Substitutions in a minibinder against dihydrofolate reductase

The surface of dihydrofolate reductase covered by this binder was made largely of loops, flanked by short stretches of helix. It offered a hydrophobic patch of leucine, proline and phenylalanine, bordered by exposed backbone and charged side chains. All structures and binding effects described here were predicted by computation, and none was measured experimentally.

Target sequence: MLALIVAVAHNRVIGKDNTLIWHLPNDLKFFKEKTTGHVIIMGRKTFESLPFLLPNREHWVITRDKGFDAPEGVKIFHSPEAASEAARVLDAAYVIGGAQVYEAFLPYVDTMYITEVDHEFEGDAFFPEFSEEAFTIESVVDGVVDEKNTYPHRFVTYRRKASK

Starting binder, 92 residues: SRRRELARRLAEAVLRFLRSEDPRVRRESREAIYRLLEELIEEGVDVEKAGQEFLRRLRERLRREDPELYRRFMRNLRRLKEIFRFAVMEHQ

In silico complex, binder last:
């Protein structure tokens, strides 16, 4: 399974200055639960924006920069096609951003885990348009709103339709 | 104590992160911060609460003693809070 995972504001914002712009612990927990034990695929700017190397996940970085200096254990790919092919033999791999990498991987993902945050945020990065007809909604799970999770949110799973 | 030693090393790692413009040094400093936070959690420290207090005290100290580093702290405060939040989440 090759998936993307993303939290998207009501106005389609996904980030500002390559960082998260809202605090939503339920979404961080969902992200950790989905990605732990698996490969995470990202662009260079997203990699450099990580707080630290995320434990128990293998980091794959998509970049055309052949001089990119990455820590030991980080795998570098020079095209989305190469990474998608390498991911074919895995149980799961998760594309985690940024916006250009999401767009480049849309033709290859069979699953989208989209957290819809029902709030508008100022930002400079947006989730790309995609063909909604190419996917079915497999599930919708409402997130619990509480003192620490103040934005209404829901976890939507999209599955790519089988070709006919 | 071990907690006090870990807290001192955490302060040093945060200051290294704030002082450097080198992406490699900044990344290495963030990794050191994470490992120290993980050790503090294992020692029974409530890093969510203690981390907020640590950042508040550091902000006040830098504002008085080092205006240039204070400006760097303020530019990076959101980033430092993110590191603490992720460290707590990843330990759970």
């Amino acid at each position: 399974m090759l998936a993307l995972i993303v939290a998207v504001a009501h106005n389609r914002v996904i980030g500002k200055d390559n960082t998260l712009i809202w605090h939503l612990p339920n979404d961080l927990k969902f992200f950790k639960e989905k990605t732990t034990g698996h490969v995470i695929i990202m662009g260079r700017k997203t990699f450099e924006s990580l707080p630290f190397l995320l434990p128990n996940r293998e980091h794959w970085v998509i970049t055309r920069d052949k001089g990119f200096d990455a820590p030991e254990g980080v795998k570098i790919f020079h095209s989305p096609e190469a990474a998608s092919e390498a991911a074919r033999v895995l149980d799961a791999a998760y594309v985690i951003g940024g916006a250009q990498v999401y767009e480049a991987f849309l033709p290859y993902v069979d699953t989208m885990y989209i957290t819809e945050v029902d709030h508008e945020f100022e930002g400079d990065a947006f989730f790309p348009e995609f063909s909604e007809e190419a996917f079915t909604i497999e599930s919708v799970v409402d997130g619990v709103v509480d003192e620490k999770n103040t934005y209404p949110h829901r976890f939507v799973t999209y599955r790519r339709k089988a070709s006919k | 104590s071990r907690r006090r030693e870990l807290a001192r090393r955490l302060a040093e790692a945060v200051l290294r992160f704030l002082r450097s413009e080198d992406p490699r040094v900044r990344r290495e400093s963030r990794e050191a911060i994470y490992r120290l936070l993980e050790e503090l959690i294992e020692e029974g420290v409530d890093v969510e609460k203690a981390g907020q207090e640590f950042l508040r005290r550091l902000r006040e100290r830098l504002r008085r003693e080092d205006p240039e580093l204070y400006r760097r702290f303020m530019r990076n405060l959101r980033r430092l809070k993110e590191i603490f939040r992720f460290a707590v989440m990843e330990h759970q």

The binder met the target mainly through its second and fourth helices. From helix 4, Phe86 lay against target Leu20, Leu28, Pro51, Phe52 and Leu54, while helix 2 ran beside the target loop from Leu50 to Pro55. A script chose each substitution and applied it to the baseline, meaning the best design so far, which at first was the starting binder.

1. The substitution p.Tyr34Phe, in helix 2, left the ranking essentially unchanged. Phenylalanine rested against target Phe52 and Pro55 just as tyrosine had. The two side chains differ only by a hydroxyl group, which therefore seemed to contribute little here. The baseline kept its tyrosine.

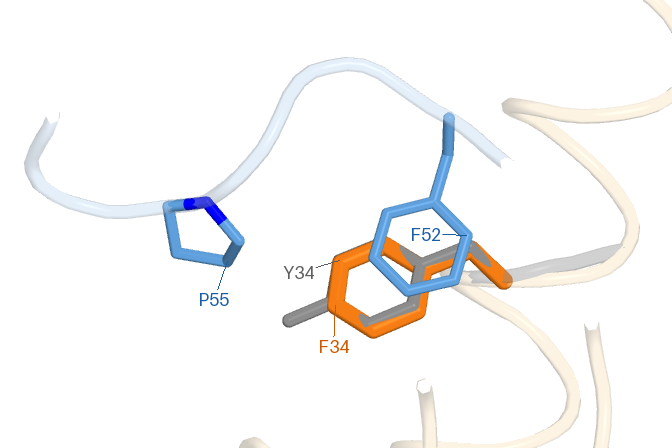
The p.Tyr34Phe site, with the old side chain in gray, the new one in orange, and target Phe52 and Pro55 in blue. These views use one predicted model apiece and draw its polar contacts as dashes; the text counts only contacts that most of the models share.

2. With p.Arg30Trp, also in helix 2, the variant ranked far lower and was discarded. Arginine had hydrogen-bonded to the backbone of target Leu50 and Pro51 and lain against the proline. The variant could not be placed reliably on the target, so its contacts were unknown. A bulky, rigid indole was probably a poor stand-in for a flexible, positively charged hydrogen-bond donor.

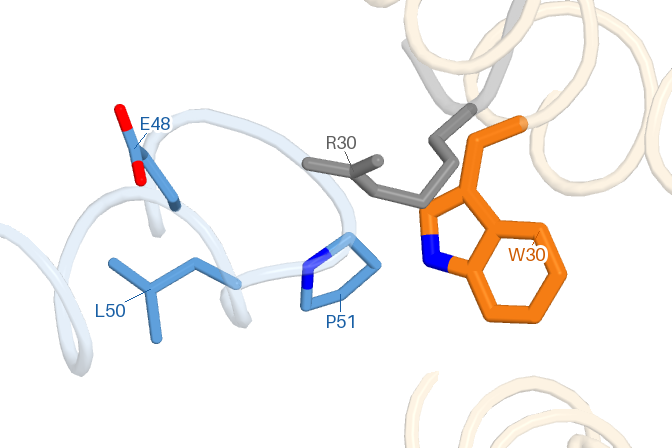
A view of p.Arg30Trp with target Glu48, Leu50 and Pro51.

3. In helix 4, p.Arg79Glu was predicted to be very harmful. The original arginine had formed hydrogen bonds to the backbone of target Glu48, Ser49 and Leu50 and had packed against Ser49. With glutamate, no dependable arrangement of the complex emerged. A carboxylate cannot donate hydrogen bonds to backbone carbonyls, and it may also have been repelled by target Glu48. Arg79 stayed in the binder.

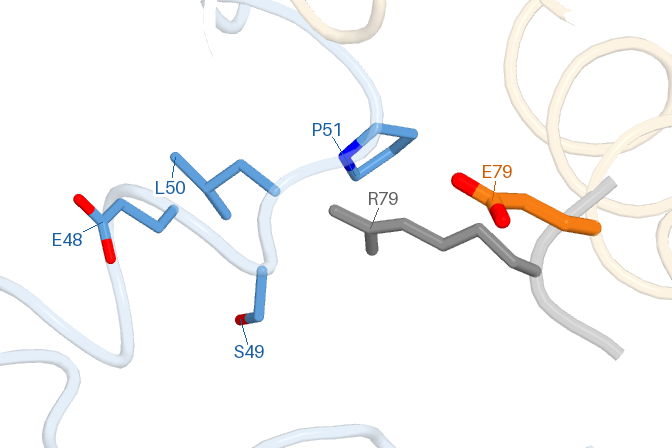
The substitution p.Arg79Glu beside target Glu48, Ser49, Leu50 and Pro51.

4. The modelled interface deteriorated sharply with p.Ala87Val in helix 4. Both side chains touched target Phe52, but binder Glu31 lost its packing against target Phe52 and Leu53 and its hydrogen bond to the Leu53 backbone. New hydrogen bonds from binder Glu82 to the target Leu20 backbone, and from binder Arg85 to target His23, did not compensate. The extra bulk may have shifted the binder enough to loosen helix 2, and alanine was retained.

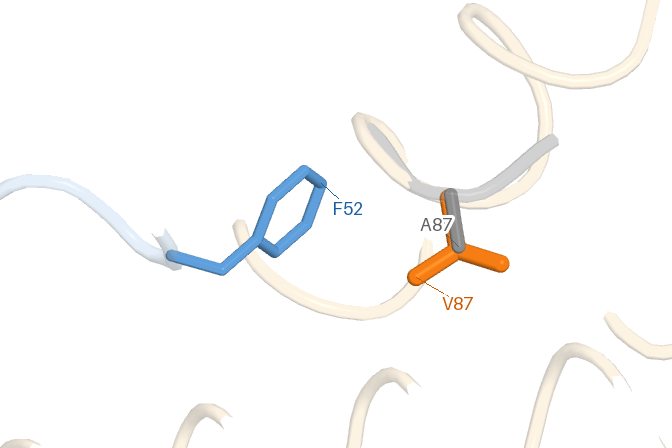
A close view of p.Ala87Val and target Phe52.

5. The helix 2 variant p.Arg30His underperformed badly in silico and was dropped. Where arginine had bonded to the backbone of target Leu50 and Pro51, there was now no trustworthy model to inspect. Histidine is much smaller than tryptophan, so excess bulk alone was unlikely to explain both results. Each ring lacks arginine's flexibility and dependable positive charge.

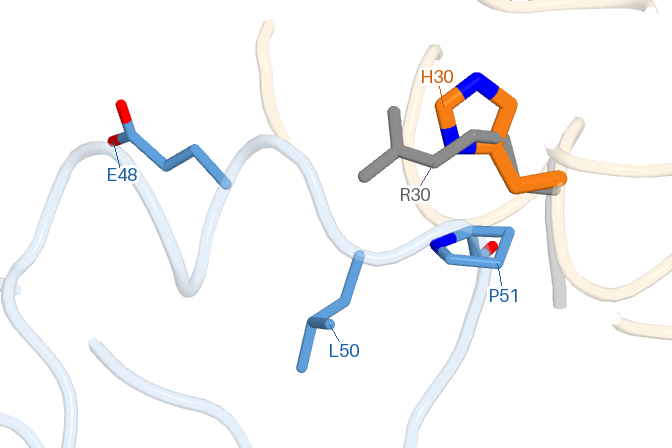
Target Glu48, Leu50 and Pro51 around the p.Arg30His site.

6. Near the end of helix 4, p.Glu90Arg had a strongly negative predicted effect. Glutamate had made a salt bridge with target Arg57, packed against target Lys32, Phe52 and Pro55, and hydrogen-bonded to Lys32 through its own backbone. The variant's position on the target was uncertain. Reversing the charge presumably turned attraction into repulsion beside two basic target residues, and the baseline was unchanged.

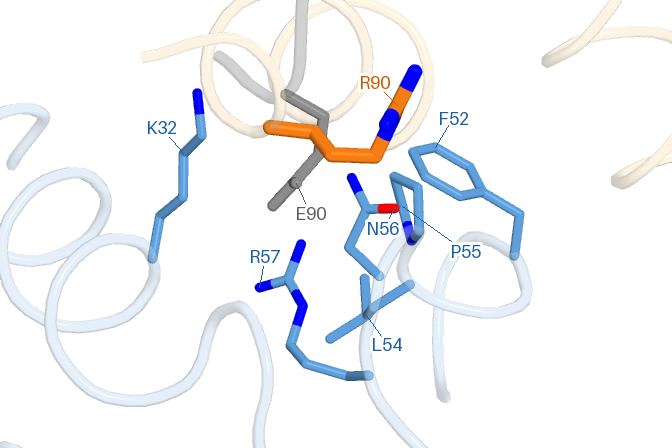
The p.Glu90Arg variant laid onto the earlier design's pose, with target Lys32, Phe52, Pro55 and Arg57 among the residues drawn.

7. The substitution p.Ile83Val, in helix 4, was predicted to be harmless, though no better than the baseline. Valine preserved the contacts with target Pro51 and Phe52, and binder Arg27 gained one with target Phe47. Isoleucine's extra carbon appeared dispensable, but the variant was not carried forward.

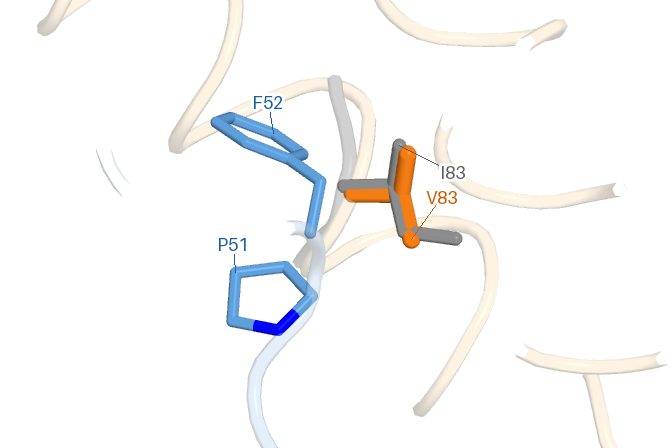
The substitution p.Ile83Val next to target Pro51 and Phe52.

8. The variant carrying p.Glu90Gln in helix 4 ranked far lower than the baseline and was set aside. It yielded no reliable model of the complex. Glutamine has nearly the shape of glutamate but cannot form the salt bridge with target Arg57. Since neutralizing and reversing the charge both fared so poorly, the negative charge itself was probably what mattered.

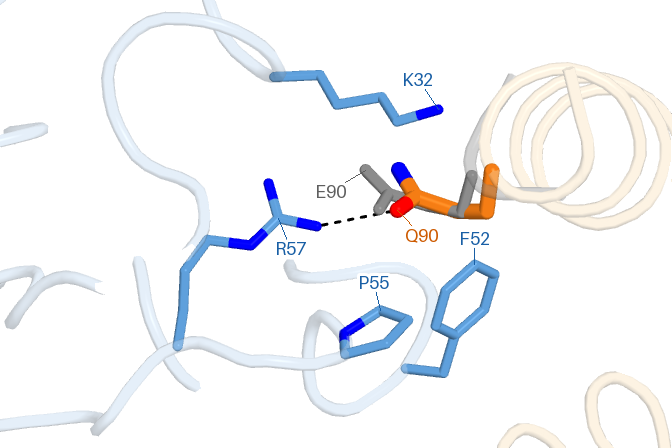
A view of p.Glu90Gln with target Lys32, Phe52, Pro55 and Arg57.

9. The predicted effect of p.Met89Tyr, in helix 4, was neutral. Methionine had lain against target Leu28 and Lys29, whereas tyrosine touched His23, Pro25 and Leu28. The hydrogen bond from this position's backbone to target Lys32 persisted, and binder Arg85 gained one to target His23. The site seemed able to accommodate either large side chain, and the baseline kept methionine.

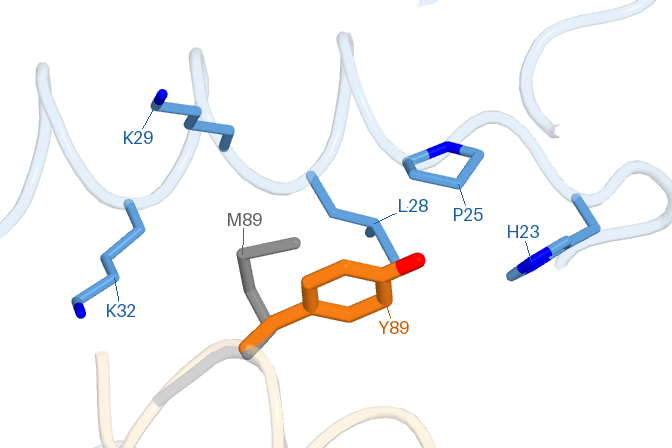
The p.Met89Tyr site among target His23, Pro25, Leu28, Lys29 and Lys32.

10. With p.Ile83Leu in helix 4, the design underperformed in silico and was not kept. Leucine still met target Pro51 and Phe52, but binder Arg79, a turn away, lost its packing against target Ser49 and its bond to the Leu50 backbone. Isoleucine and valine both branch at the beta carbon, while leucine branches farther out, which suggested that shape mattered more than volume.

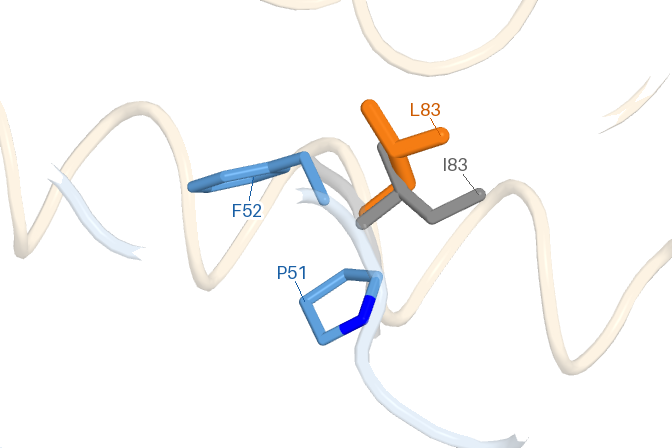
Target Pro51 and Phe52 beside p.Ile83Leu.

11. The modelled interface improved greatly with p.Arg30Lys in helix 2, and this variant became the baseline. Lysine still lay against target Pro51, but its hydrogen bonds went to the backbone of target Glu48 and Leu50 instead of Leu50 and Pro51. Binder Arg79 gave up its contacts with target Ser49 and Leu50, bonding to the Asp17 backbone and touching Thr19, while binder Arg78 gained a salt bridge with target Asp17. Lysine's compact charged tip may have suited the backbone carbonyls better, allowing helix 4 to engage the neighbouring loop.

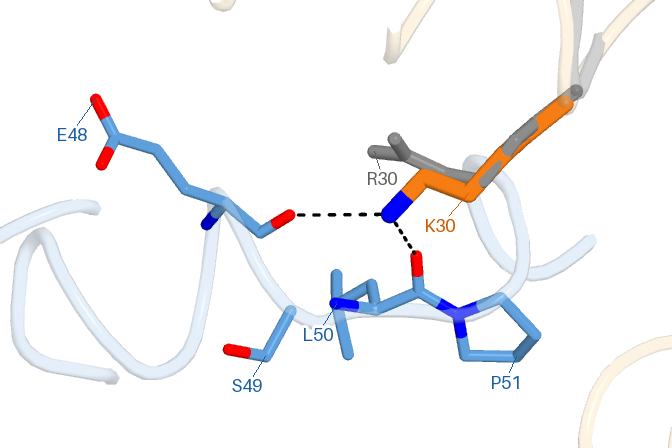
A close view of p.Arg30Lys with target Glu48, Ser49, Leu50 and Pro51.

12. Applied to the baseline carrying Lys30, p.Ile83Leu ranked far lower and was rejected. Leucine touched target Pro51 and Phe52 as isoleucine had, so the contacts did not explain the loss. A poorer result in both backgrounds nevertheless supported a preference for beta branching at this helix 4 position.

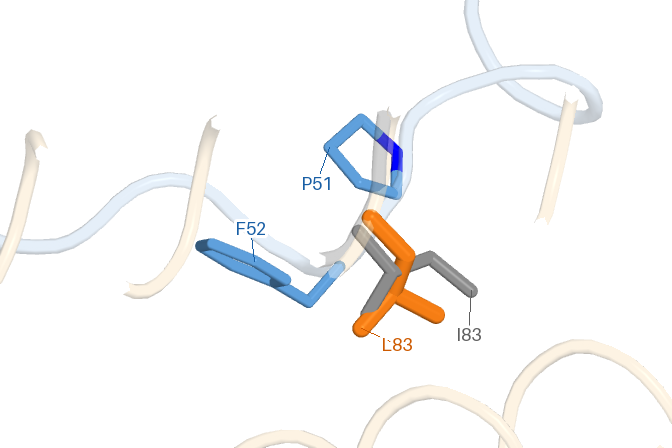
The p.Ile83Leu site with target Pro51 and Phe52.

13. The helix 2 variant p.Tyr34Lys outperformed the baseline in silico. Lysine kept tyrosine's contact with target Phe52, lost the one with Pro55 and added none, so the contacts alone did not account for the gain. Its hydrocarbon stem may have supplied enough packing while its charged end favored solvent. The new baseline carried both Lys30 and Lys34.

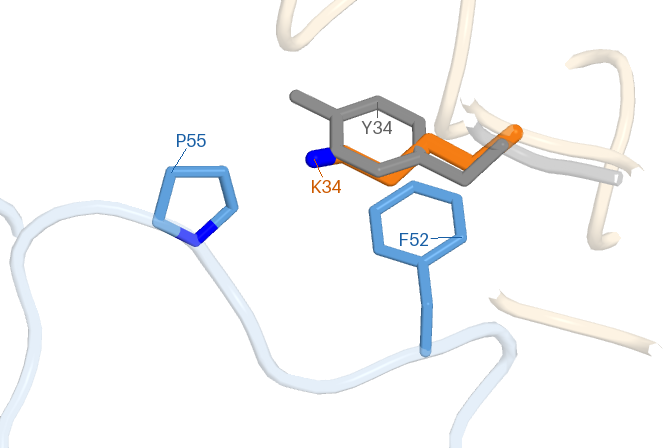
The substitution p.Tyr34Lys alongside target Phe52 and Pro55.

14. In helix 4, p.Glu82Pro was predicted to be harmful. In the baseline, glutamate rested against target Thr19 and hydrogen-bonded to the Leu20 backbone, whereas proline only grazed target Pro51. Proline also lacks the amide hydrogen that helps hold a helix together, so both lost contacts and helix strain may have contributed. Glutamate was retained.

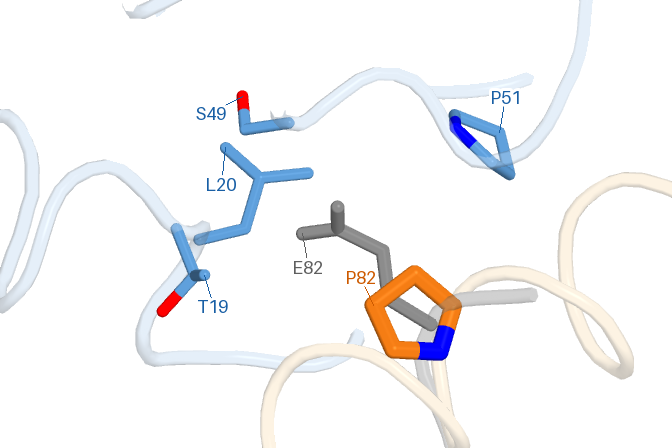
Target Thr19, Leu20, Ser49 and Pro51 around p.Glu82Pro.

15. On the baseline with both lysines, p.Ile83Val made no appreciable difference to the ranking and was not adopted. Valine maintained the packing against target Pro51 and Phe52, and binder Glu82 added a contact with target Leu20. The two beta-branched residues again looked interchangeable.

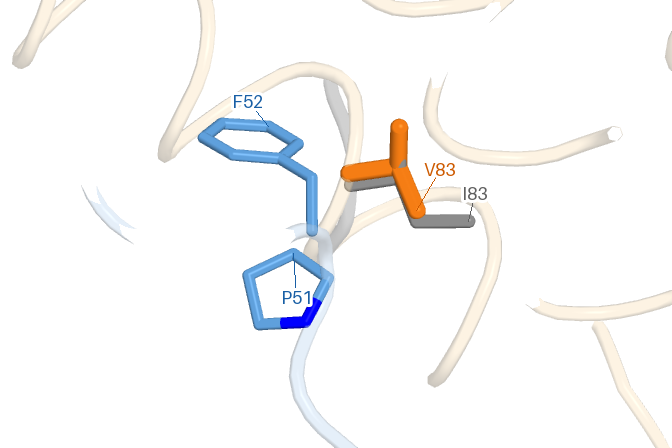
A view of p.Ile83Val with target Pro51 and Phe52.

16. The predicted effect of p.Lys30Asn, in helix 2, was strongly negative. Asparagine touched target Pro51 and bonded to its backbone, but lysine's bonds to target Glu48 and Leu50 were gone. Binder Glu31, Arg78 and Arg79 also lost hydrogen bonds to target Leu53, Thr19 and Asp17, respectively. A short, neutral donor apparently could not replace a long, positively charged one, consistent with the tryptophan and histidine results. Lysine stayed.

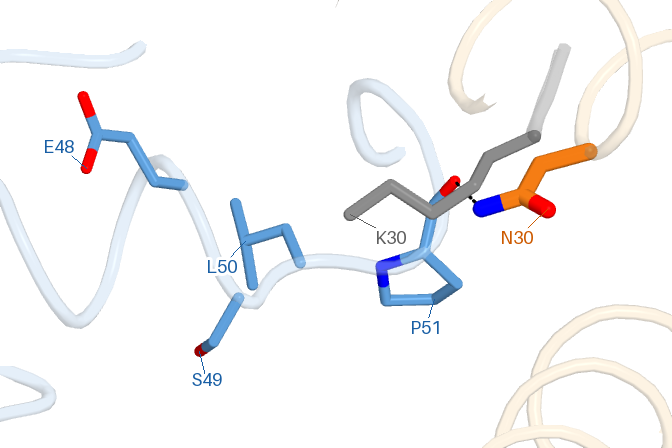
The p.Lys30Asn site beside target Glu48, Ser49, Leu50 and Pro51.

17. The variant with p.Arg85Asn in helix 4 ranked about level with the baseline. Asparagine kept the packing against target His23 and added a hydrogen bond to it, while binder Arg78 and Glu82 no longer packed against target Thr19. These changes may have offset one another, and the substitution was not carried forward.

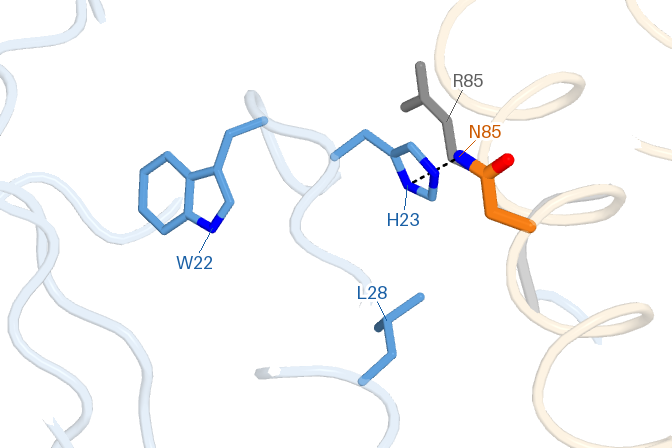
A close view of p.Arg85Asn with target Trp22, His23 and Leu28.

18. The substitution p.Arg78Gln, in helix 4, was predicted to be harmless but brought no gain. Glutamine stayed against target Thr19 while giving up arginine's hydrogen bond to it and the salt bridge with target Asp17. Those polar contacts seemed to add little, perhaps because water competes well for such partners. The baseline kept arginine.

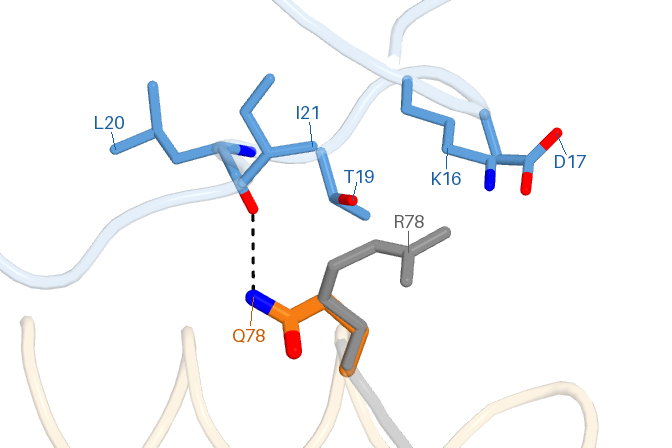
The substitution p.Arg78Gln with target Lys16, Asp17, Thr19, Leu20 and Ile21.

The best design overall was variant 13, which combined p.Arg30Lys and p.Tyr34Lys. It ranked far higher than the starting binder, and its interface was predicted with confidence. Its model also included a salt bridge between the binder's own Glu48, in helix 3, and target Lys148, which no variant tested directly.

Final sequence: SRRRELARRLAEAVLRFLRSEDPRVRRESKEAIKRLLEELIEEGVDVEKAGQEFLRRLRERLRREDPELYRRFMRNLRRLKEIFRFAVMEHQ

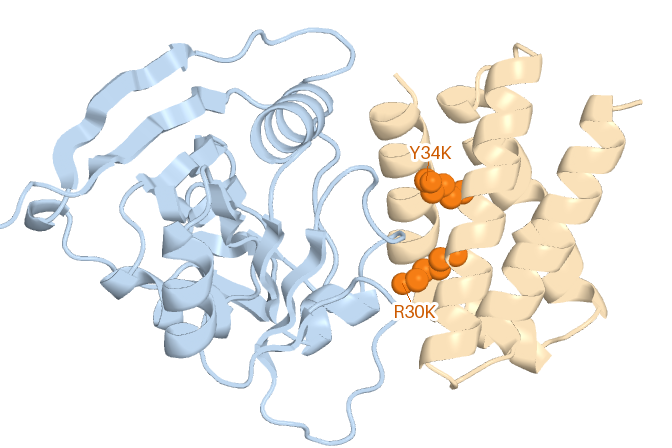
The whole final complex, with the target in pale blue, the binder in pale orange, and the side chains from p.Arg30Lys and p.Tyr34Lys as orange spheres.

Against this target, the predictions favored a close fit around Pro51 and Phe52, flanked by two charged anchors. Binder position 30 needed a long, flexible, positive side chain to reach the target backbone near Leu50, with lysine well ahead of arginine. Position 90 favored glutamate opposite target Arg57. On the hydrophobic patch, the models preferred a small alanine at binder position 87 and a beta-branched isoleucine or valine at 83. Binder Phe86 sat in the middle of that patch but was never varied, so its importance was inferred from contacts alone.

Elsewhere on the binder, the predictions favored lysine over tyrosine at 34, arginine at 79 and glutamate at 82, while positions 78, 85 and 89 each tolerated the one alternative tried. They argued against rings or a short neutral side chain at 30, loss of the negative charge at 90, an acidic residue at 79, proline at 82, leucine at 83 and added bulk at 87.